Scientist: What is the target?

Colleague: An HPt domain-containing protein from Legionellales, possibly just one domain of it. The site is a largely helical surface toward its C-terminal end, with nearby loops.

Scientist: The target sequence is: MSHTKPPIDWSHCLQRCNNNATLAHDLLNMLAKELPQNKLAIQQAQKESSNANLQQHIHKLHGACACCGADSLQRMLAQLENKLSQQQTLSQQTINALLDEIDRTLLAIQTTSYLSAAS

Our starting antibody Fv is: VH: QVQLVQSGAEVKKPGSSVKVSCKASGGTFSDLIISWVRQAPGQGLEWMGGIGVGKGTTNYAQKFQGRVTITADESTSTAYMELSSLRSEDTAVYYCARLSELYSESRDRTSYALDIWGQGTTVTVSS VL: QSALTQPASVSASPGQSITISCTGTSSDVGRLLYVSWYQQHPGKAPKLLIFDASERASGVSHRFSGSKSGNTASLTISGLQAEDEADYYCASLYPLLRVVFGTGTKVTVL

A model of the two together, with the target as the first chain:
Amino acid sequence: MSHTKPPIDWSHCLQRCNNNATLAHDLLNMLAKELPQNKLAIQQAQKESSNANLQQHIHKLHGACACCGADSLQRMLAQLENKLSQQQTLSQQTINALLDEIDRTLLAIQTTSYLSAAS
Amino acid sequence: QVQLVQSGAEVKKPGSSVKVSCKASGGTFSDLIISWVRQAPGQGLEWMGGIGVGKGTTNYAQKFQGRVTITADESTSTAYMELSSLRSEDTAVYYCARLSELYSESRDRTSYALDIWGQGTTVTVSS
Amino acid sequence: QSALTQPASVSASPGQSITISCTGTSSDVGRLLYVSWYQQHPGKAPKLLIFDASERASGVSHRFSGSKSGNTASLTISGLQAEDEADYYCASLYPLLRVVFGTGTKVTVL
Repeated sequence: MSHTKPPIDWSHCLQRCNNNATLAHDLLNMLAKELPQNKLAIQQAQKESSNANLQQHIHKLHGACACCGADSLQRMLAQLENKLSQQQTLSQQTINALLDEIDRTLLAIQTTSYLSAAS
Repeated sequence: QVQLVQSGAEVKKPGSSVKVSCKASGGTFSDLIISWVRQAPGQGLEWMGGIGVGKGTTNYAQKFQGRVTITADESTSTAYMELSSLRSEDTAVYYCARLSELYSESRDRTSYALDIWGQGTTVTVSS
Repeated sequence: QSALTQPASVSASPGQSITISCTGTSSDVGRLLYVSWYQQHPGKAPKLLIFDASERASGVSHRFSGSKSGNTASLTISGLQAEDEADYYCASLYPLLRVVFGTGTKVTVL
């Protein structure tokens, strides 16, 4: 696993976990288990046109990403949370971008798990 | 440089099974993610499934669920794809390919693609 | 269905440019994630040309370029040459190792 730069910065994840590698892995795995449900909840809230439910799900996911160092998804969620707090609606294009970033984050976590199973 | 070399052509009867091998060299086998892709005569590429070699974690396309088994043998650096209950429409060239993490400079992120392919294994199901 | 839509064939004369589209249709394949493009000459394995929609793989000519907008990705071959006559496939990669290929496009150089 030589010189690739994964979407999740492992050194940043470690830093947030006080260099506890076991904790960092556990938090990323917990995030990966939650992401599919978060995606479904966001899709449902959009279908219902419920900004309140969108805000709730985005806020919860934002907190989870901050704990793990899922930086790209975290930055996007912060921007969307700000828009929702200002009573702005999120376009379908914006929601699709969020769903894409959730999938990219999930793939990155899964790829790390697939490659290092023996350690 | 990773290379993937596949087993030779096979002729099979309907109802039987085939097991195609994909031997990897030039890298750390446990770091590989191997995808299996087939191509029927005159047709397009069709993903069958994949395996993360280190953990042995697999996922299969729904179309092949229940008929395909993908495995890896670390002692021989070889991945396998076994397809059972063969039918004439399973006649195809079967490829293994490495799914790799590739750095995208324009987006400053890790991305993914099938960058190294085996030579293909022709399987003919006669009936 | 789980295939990305491409035109069946495209032809042009040497030196011209062509563009091949790749569109997600509906459901989960309606959103393209990590898009890649592959070239396949008759009897040969596919070869990676483009990854992440627009990045050229190592050793691939600058005549190949890619882009993505919405649920459509495009491959452009400029300065068409005889050796570009081949089949071209897009693919999108998703979580759980899942790969969805396009239907394929035969490029003919007139």

Colleague: Numbering is sequential along each chain. Antibody residues are marked heavy or light; the rest are the target's. Every structure and outcome here is computed, not measured.

Scientist: What about heavy D31->L with light R31->E, L33->F and Y94->R?

Colleague: Heavy D31 grazes L115. In CDR-L1, light R31 forms salt bridges with D100 and D103, and light L33 rests against those and R104. Light Y94, in CDR-L3, grazes L107. The variant is predicted to weaken binding. It docks differently, with light F33 against M30, K33 and E34, and light R94 pairing with E34. Light E31 loses contact, plausibly repelled by the aspartates.

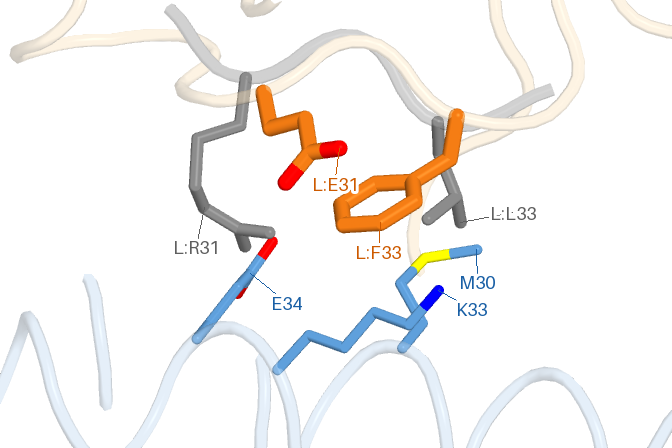
Light L33->F and R31->E near target M30, K33 and E34, with the old binder overlaid on the new pose (old side chains gray, new orange, target blue). These views use one predicted model apiece and draw its polar contacts as dashes; a bond that most other predictions lack is treated as absent in the text.

Scientist: And heavy S30->V with light L96->Q?

Colleague: Heavy S30, in CDR-H1, brushes Y114 and L115; light L96, in CDR-L3, makes a backbone hydrogen bond to Q110. Predicted affinity rises, making this the running best. The pose shifts, that bond survives and heavy V30 sits clear. The contacts don't explain the gain.

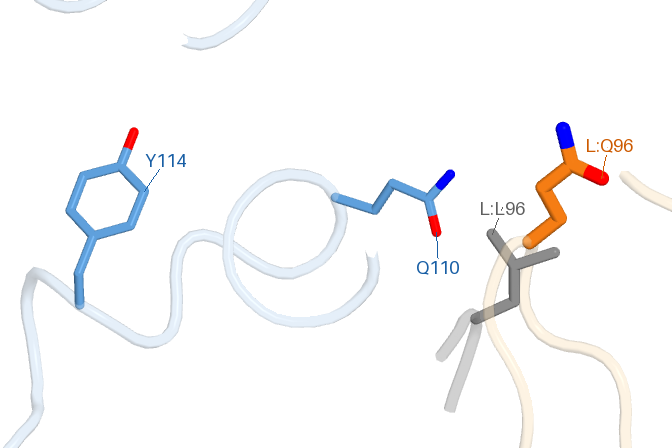
Light L96->Q beside target Q110 and Y114.

Scientist: Light Y94->N alone?

Colleague: The tyrosine only skims L107. The substitution is predicted to be severely damaging. Asparagine still skims L107, but the pose moves and light Q96 loses its bond to Q110. The ring may support CDR-L3's shape.

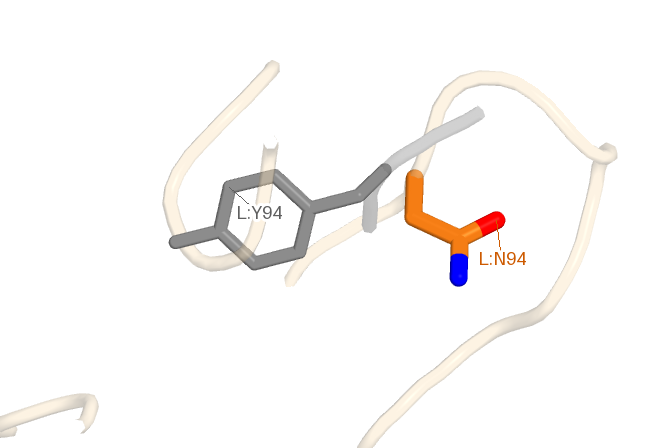
Light Y94->N, with no target residue close enough to draw.

Scientist: Heavy Y112->D with light L32->G?

Colleague: Heavy Y112, in CDR-H3, lies against L107 and T111 and hydrogen-bonds to S113; light L32 grazes D100. Predicted affinity falls sharply, and no reliable docking emerges. Aspartate probably suits that leucine surface poorly, though glycine could also loosen CDR-L1.

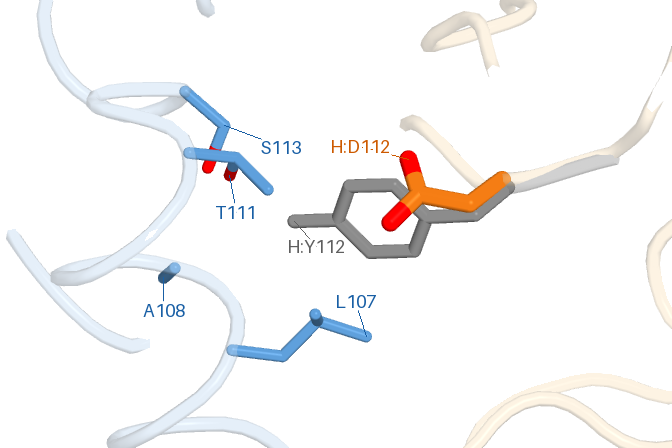
Heavy Y112->D overlaid on the earlier pose, near target L107, A108, T111 and S113.

Scientist: Heavy K55->S, T110->V and Y112->F, plus light L33->I?

Colleague: Heavy K55, in CDR-H2, hydrogen-bonds to I109's backbone, and heavy T110 brushes S113. Heavy Y112 covers L107, while light L33 meets D100 and D103. This is a far poorer predicted binder, with uncertain placement. Losing the lysine and tyrosine hydrogen bonds may matter, but no substitution is isolated.

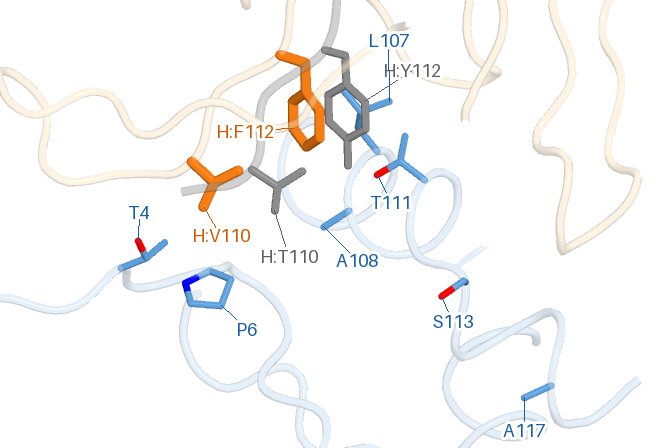
Heavy Y112->F and T110->V near target P6, L107, T111 and S113.

Scientist: Light R31->E with light P95->R?

Colleague: The arginine pairs with D100 and D103; the CDR-L3 proline sits against D103 and L106. The variant underperforms badly in silico, finding no dependable pose. Charge repulsion is again plausible, as is losing proline's rigidity.

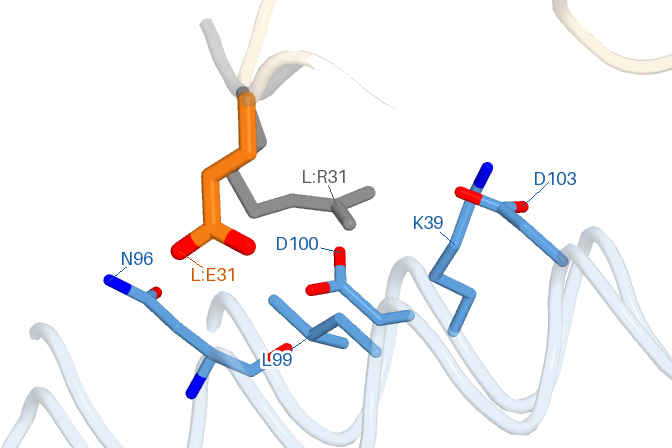
Light R31->E overlaid on the earlier pose, near target K39, N96, D100 and D103.

Scientist: Heavy D108->N with light Y94->A?

Colleague: They graze T4 and L107, respectively. The pair is predicted to weaken binding greatly. Heavy N108 skims the target's N-terminus, the pose shifts, and light R31 loses its D103 salt bridge. This fits a supporting role for light Y94.

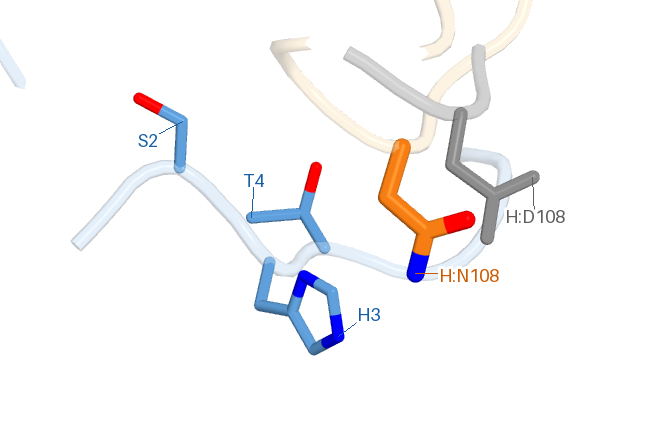
Heavy D108->N near target S2, H3 and T4.

Scientist: Heavy D31->R and T110->Y, with light Q96->D?

Colleague: Heavy D31 is now clear of the target, heavy T110 brushes S113, and light Q96 holds Q110 through a backbone bond. The combination is predicted to be advantageous and becomes the running best. Heavy R31 stays clear, heavy Y110 reaches A117, and light D96 adds hydrogen bonding to Q110, whose amide suits a carboxylate. Either new contact could help.

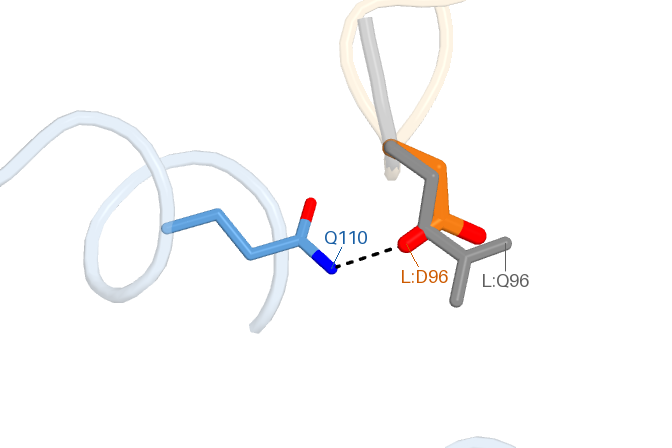
Light Q96->D beside target Q110.

Scientist: Heavy V30->S and R107->G, with light V29->D and L97->Q?

Colleague: Only heavy R107, in CDR-H3, makes even glancing contact, at T4. The variant outperforms in silico, so all these substitutions carry forward. Light Q97 hydrogen-bonds to Y114, and a shifted pose moves heavy Y110 onto K5, P6 and P7. Both may contribute; the other new residues make no lasting contact.

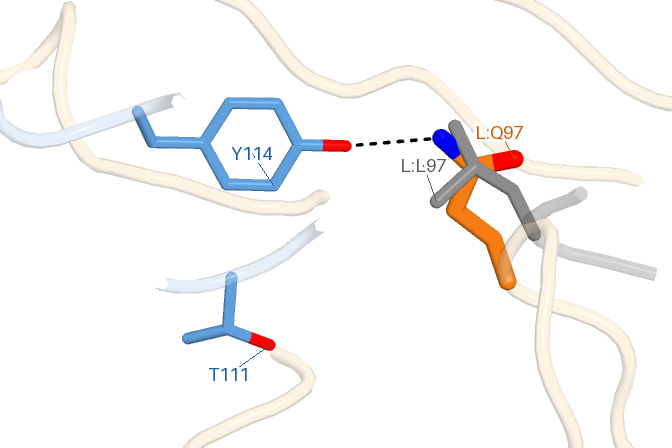
Light L97->Q near target T111 and Y114.

Scientist: Heavy G54->Y with heavy Y112->D?

Colleague: The CDR-H2 glycine is out of contact; the tyrosine covers L107 and hydrogen-bonds to T111. Predicted affinity falls steeply, with no trustworthy pose. Losing the ring is again the likely cause, though this aspartate is never tested alone.

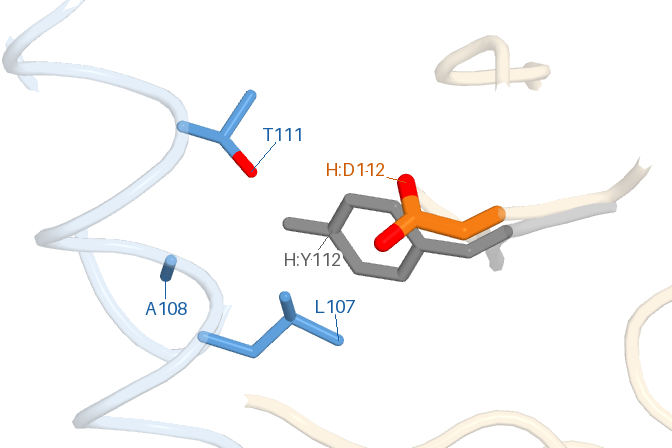
Heavy Y112->D overlaid on the earlier pose, near target L107, A108 and T111.

Scientist: Heavy S30->G with light L33->Y, A53->V and P95->L?

Colleague: Heavy S30 and light A53 are off the interface. Light L33 contacts D100, D103 and R104, and light P95 contacts D103 and L106. The set is predicted to be highly damaging, and docking becomes uncertain. Larger side chains may crowd the helix around D103.

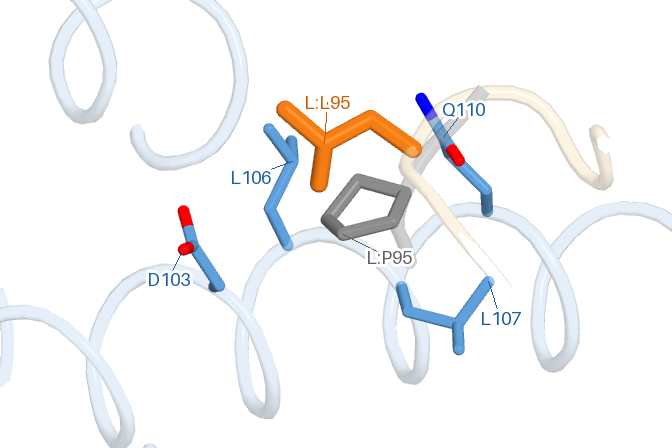
Light P95->L near target D103, L106, L107 and Q110.

Scientist: Heavy S100->G?

Colleague: This CDR-H3 serine has no stable contact. The substitution is predicted to be tolerated, without displacing the running best. Glycine stays clear too, and a pose shift sheds contacts with T4 and K5, suggesting those are dispensable.

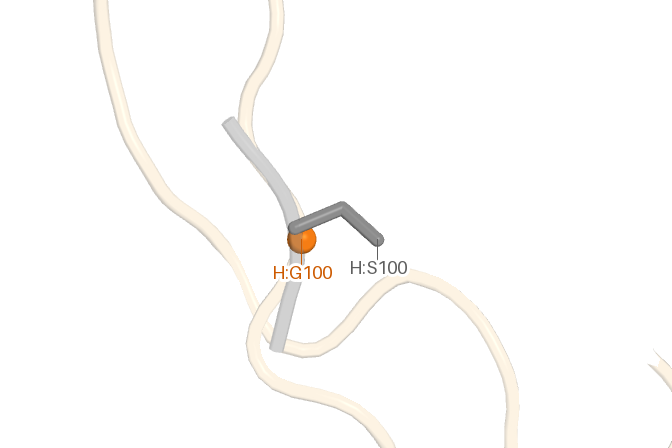
Heavy S100->G, with no target residue within drawing range.

Scientist: Reverting with heavy R31->D?

Colleague: The arginine now brushes L115. Predicted affinity holds level, so the running best stands. Aspartate makes no contact, and charge seems unimportant at this edge.

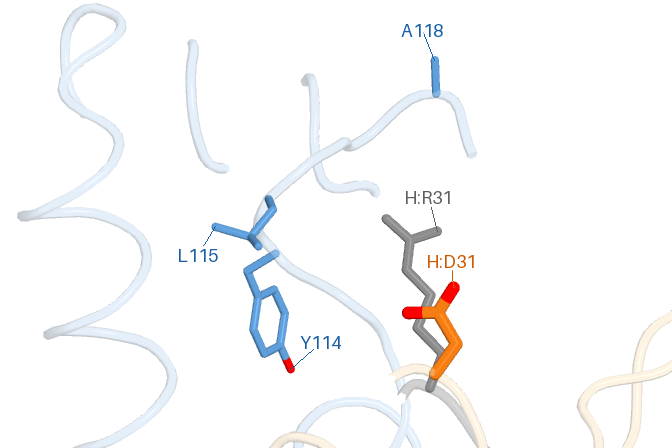
Heavy R31->D near target Y114, L115 and A118.

Scientist: Heavy R109->K with light S54->G?

Colleague: The CDR-H3 arginine skims S2 and T4; the CDR-L2 serine is out of reach. Predicted binding is essentially unchanged, and neither is kept. Lysine preserves the charge and skims the same stretch, which may explain it.

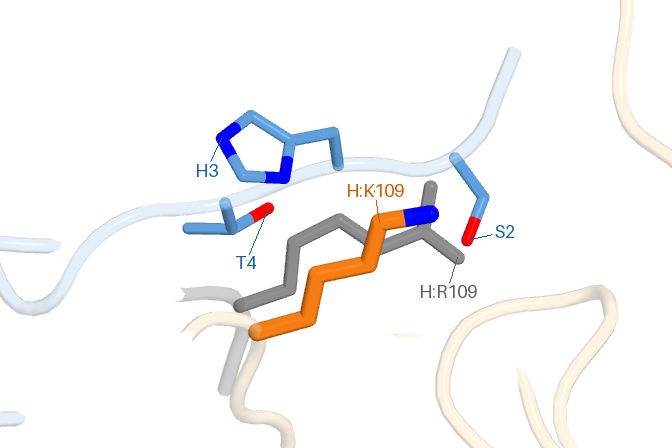
Heavy R109->K near target S2, H3 and T4.

Scientist: Heavy R31->D with light A53->G?

Colleague: The arginine brushes L115, and the CDR-L2 alanine has no partner. The pair is predicted to be neutral and isn't retained. Neither replacement engages the target, so probably little is at stake.

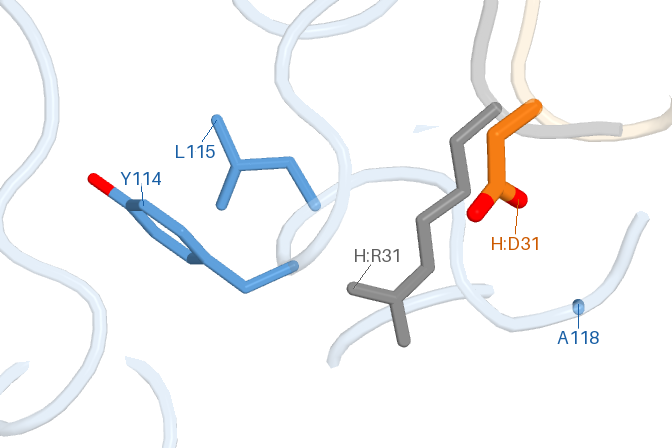
Heavy R31->D beside target Y114, L115 and A118.

Scientist: Heavy R109->L?

Colleague: The arginine still skims S2 and T4. This is predicted to strengthen binding and becomes the running best. Leucine grazes P6 and T112, heavy E101 gains hydrogen bonds to S113, and light L93 meets L107, though heavy Y110 leaves K5 and P7. Since lysine makes no difference, an uncharged, hydrophobic residue may seat the loop better.

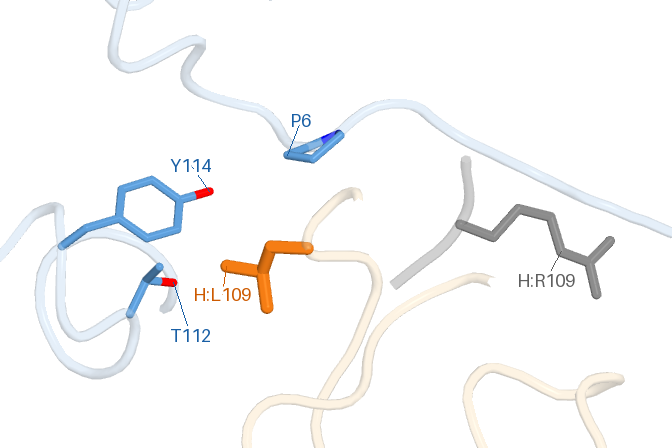
Heavy R109->L near target P6, T112 and Y114, with the old binder overlaid on the new pose.

Scientist: Heavy L99->V with light D29->Y and L93->R?

Colleague: Heavy L99 brushes T111, light D29 is free, and light L93 lies against L107. The result is a poorer predicted binder and is dropped. Heavy V99 loses contact, light Y29 grazes K39 and D103, and light R31 loses a hydrogen bond to N96. Light R93 still meets L107, where charge may be unwelcome.

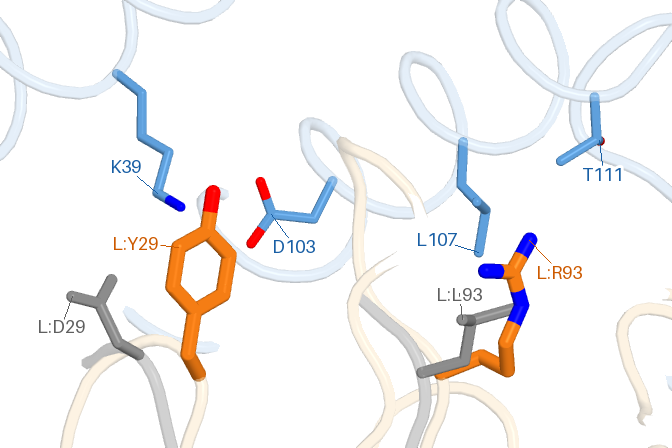
Light L93->R and D29->Y near target K39, D103, L107 and T111.

Scientist: Which design comes out best overall?

Colleague: The one completed by heavy R109->L, a far better predicted binder than the start, with a confidently modelled interface. It also keeps heavy D31->R, R107->G and T110->Y, and light V29->D, L96->D and L97->Q.

Its sequence is: VH: QVQLVQSGAEVKKPGSSVKVSCKASGGTFSRLIISWVRQAPGQGLEWMGGIGVGKGTTNYAQKFQGRVTITADESTSTAYMELSSLRSEDTAVYYCARLSELYSESGDLYSYALDIWGQGTTVTVSS VL: QSALTQPASVSASPGQSITISCTGTSSDDGRLLYVSWYQQHPGKAPKLLIFDASERASGVSHRFSGSKSGNTASLTISGLQAEDEADYYCASLYPDQRVVFGTGTKVTVL

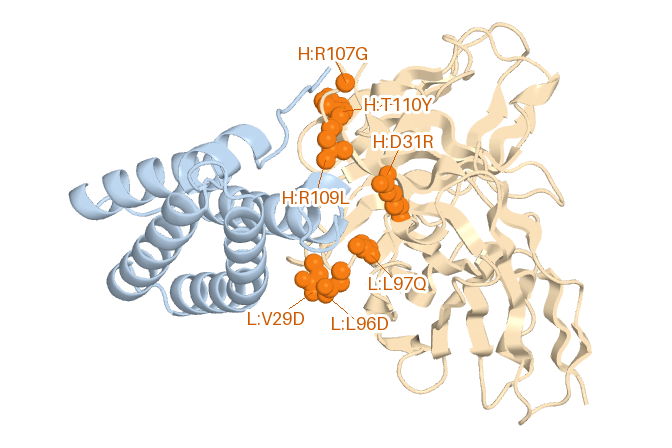
The final complex, target pale blue and binder pale orange, with side chains that differ from the start as orange spheres.

Scientist: So what does this target want?

Colleague: The predictions favor complementary charges in CDR-L1: light R31 against D100, and light D28 against K39. Around L107, they favor aromatic or hydrophobic side chains: heavy Y112 and light Y34 and L93. Light L33 and P95 fit closely around D103. Hydrogen-bonding groups suit Q110 through S113, supplied by light D96 and Q97 and heavy E101.

Single substitutions support keeping tyrosine at light 94 and using leucine at heavy 109. On less direct evidence, the predictions disfavor acids at light 31 or heavy 112, and bulkier residues at light 33 or 95.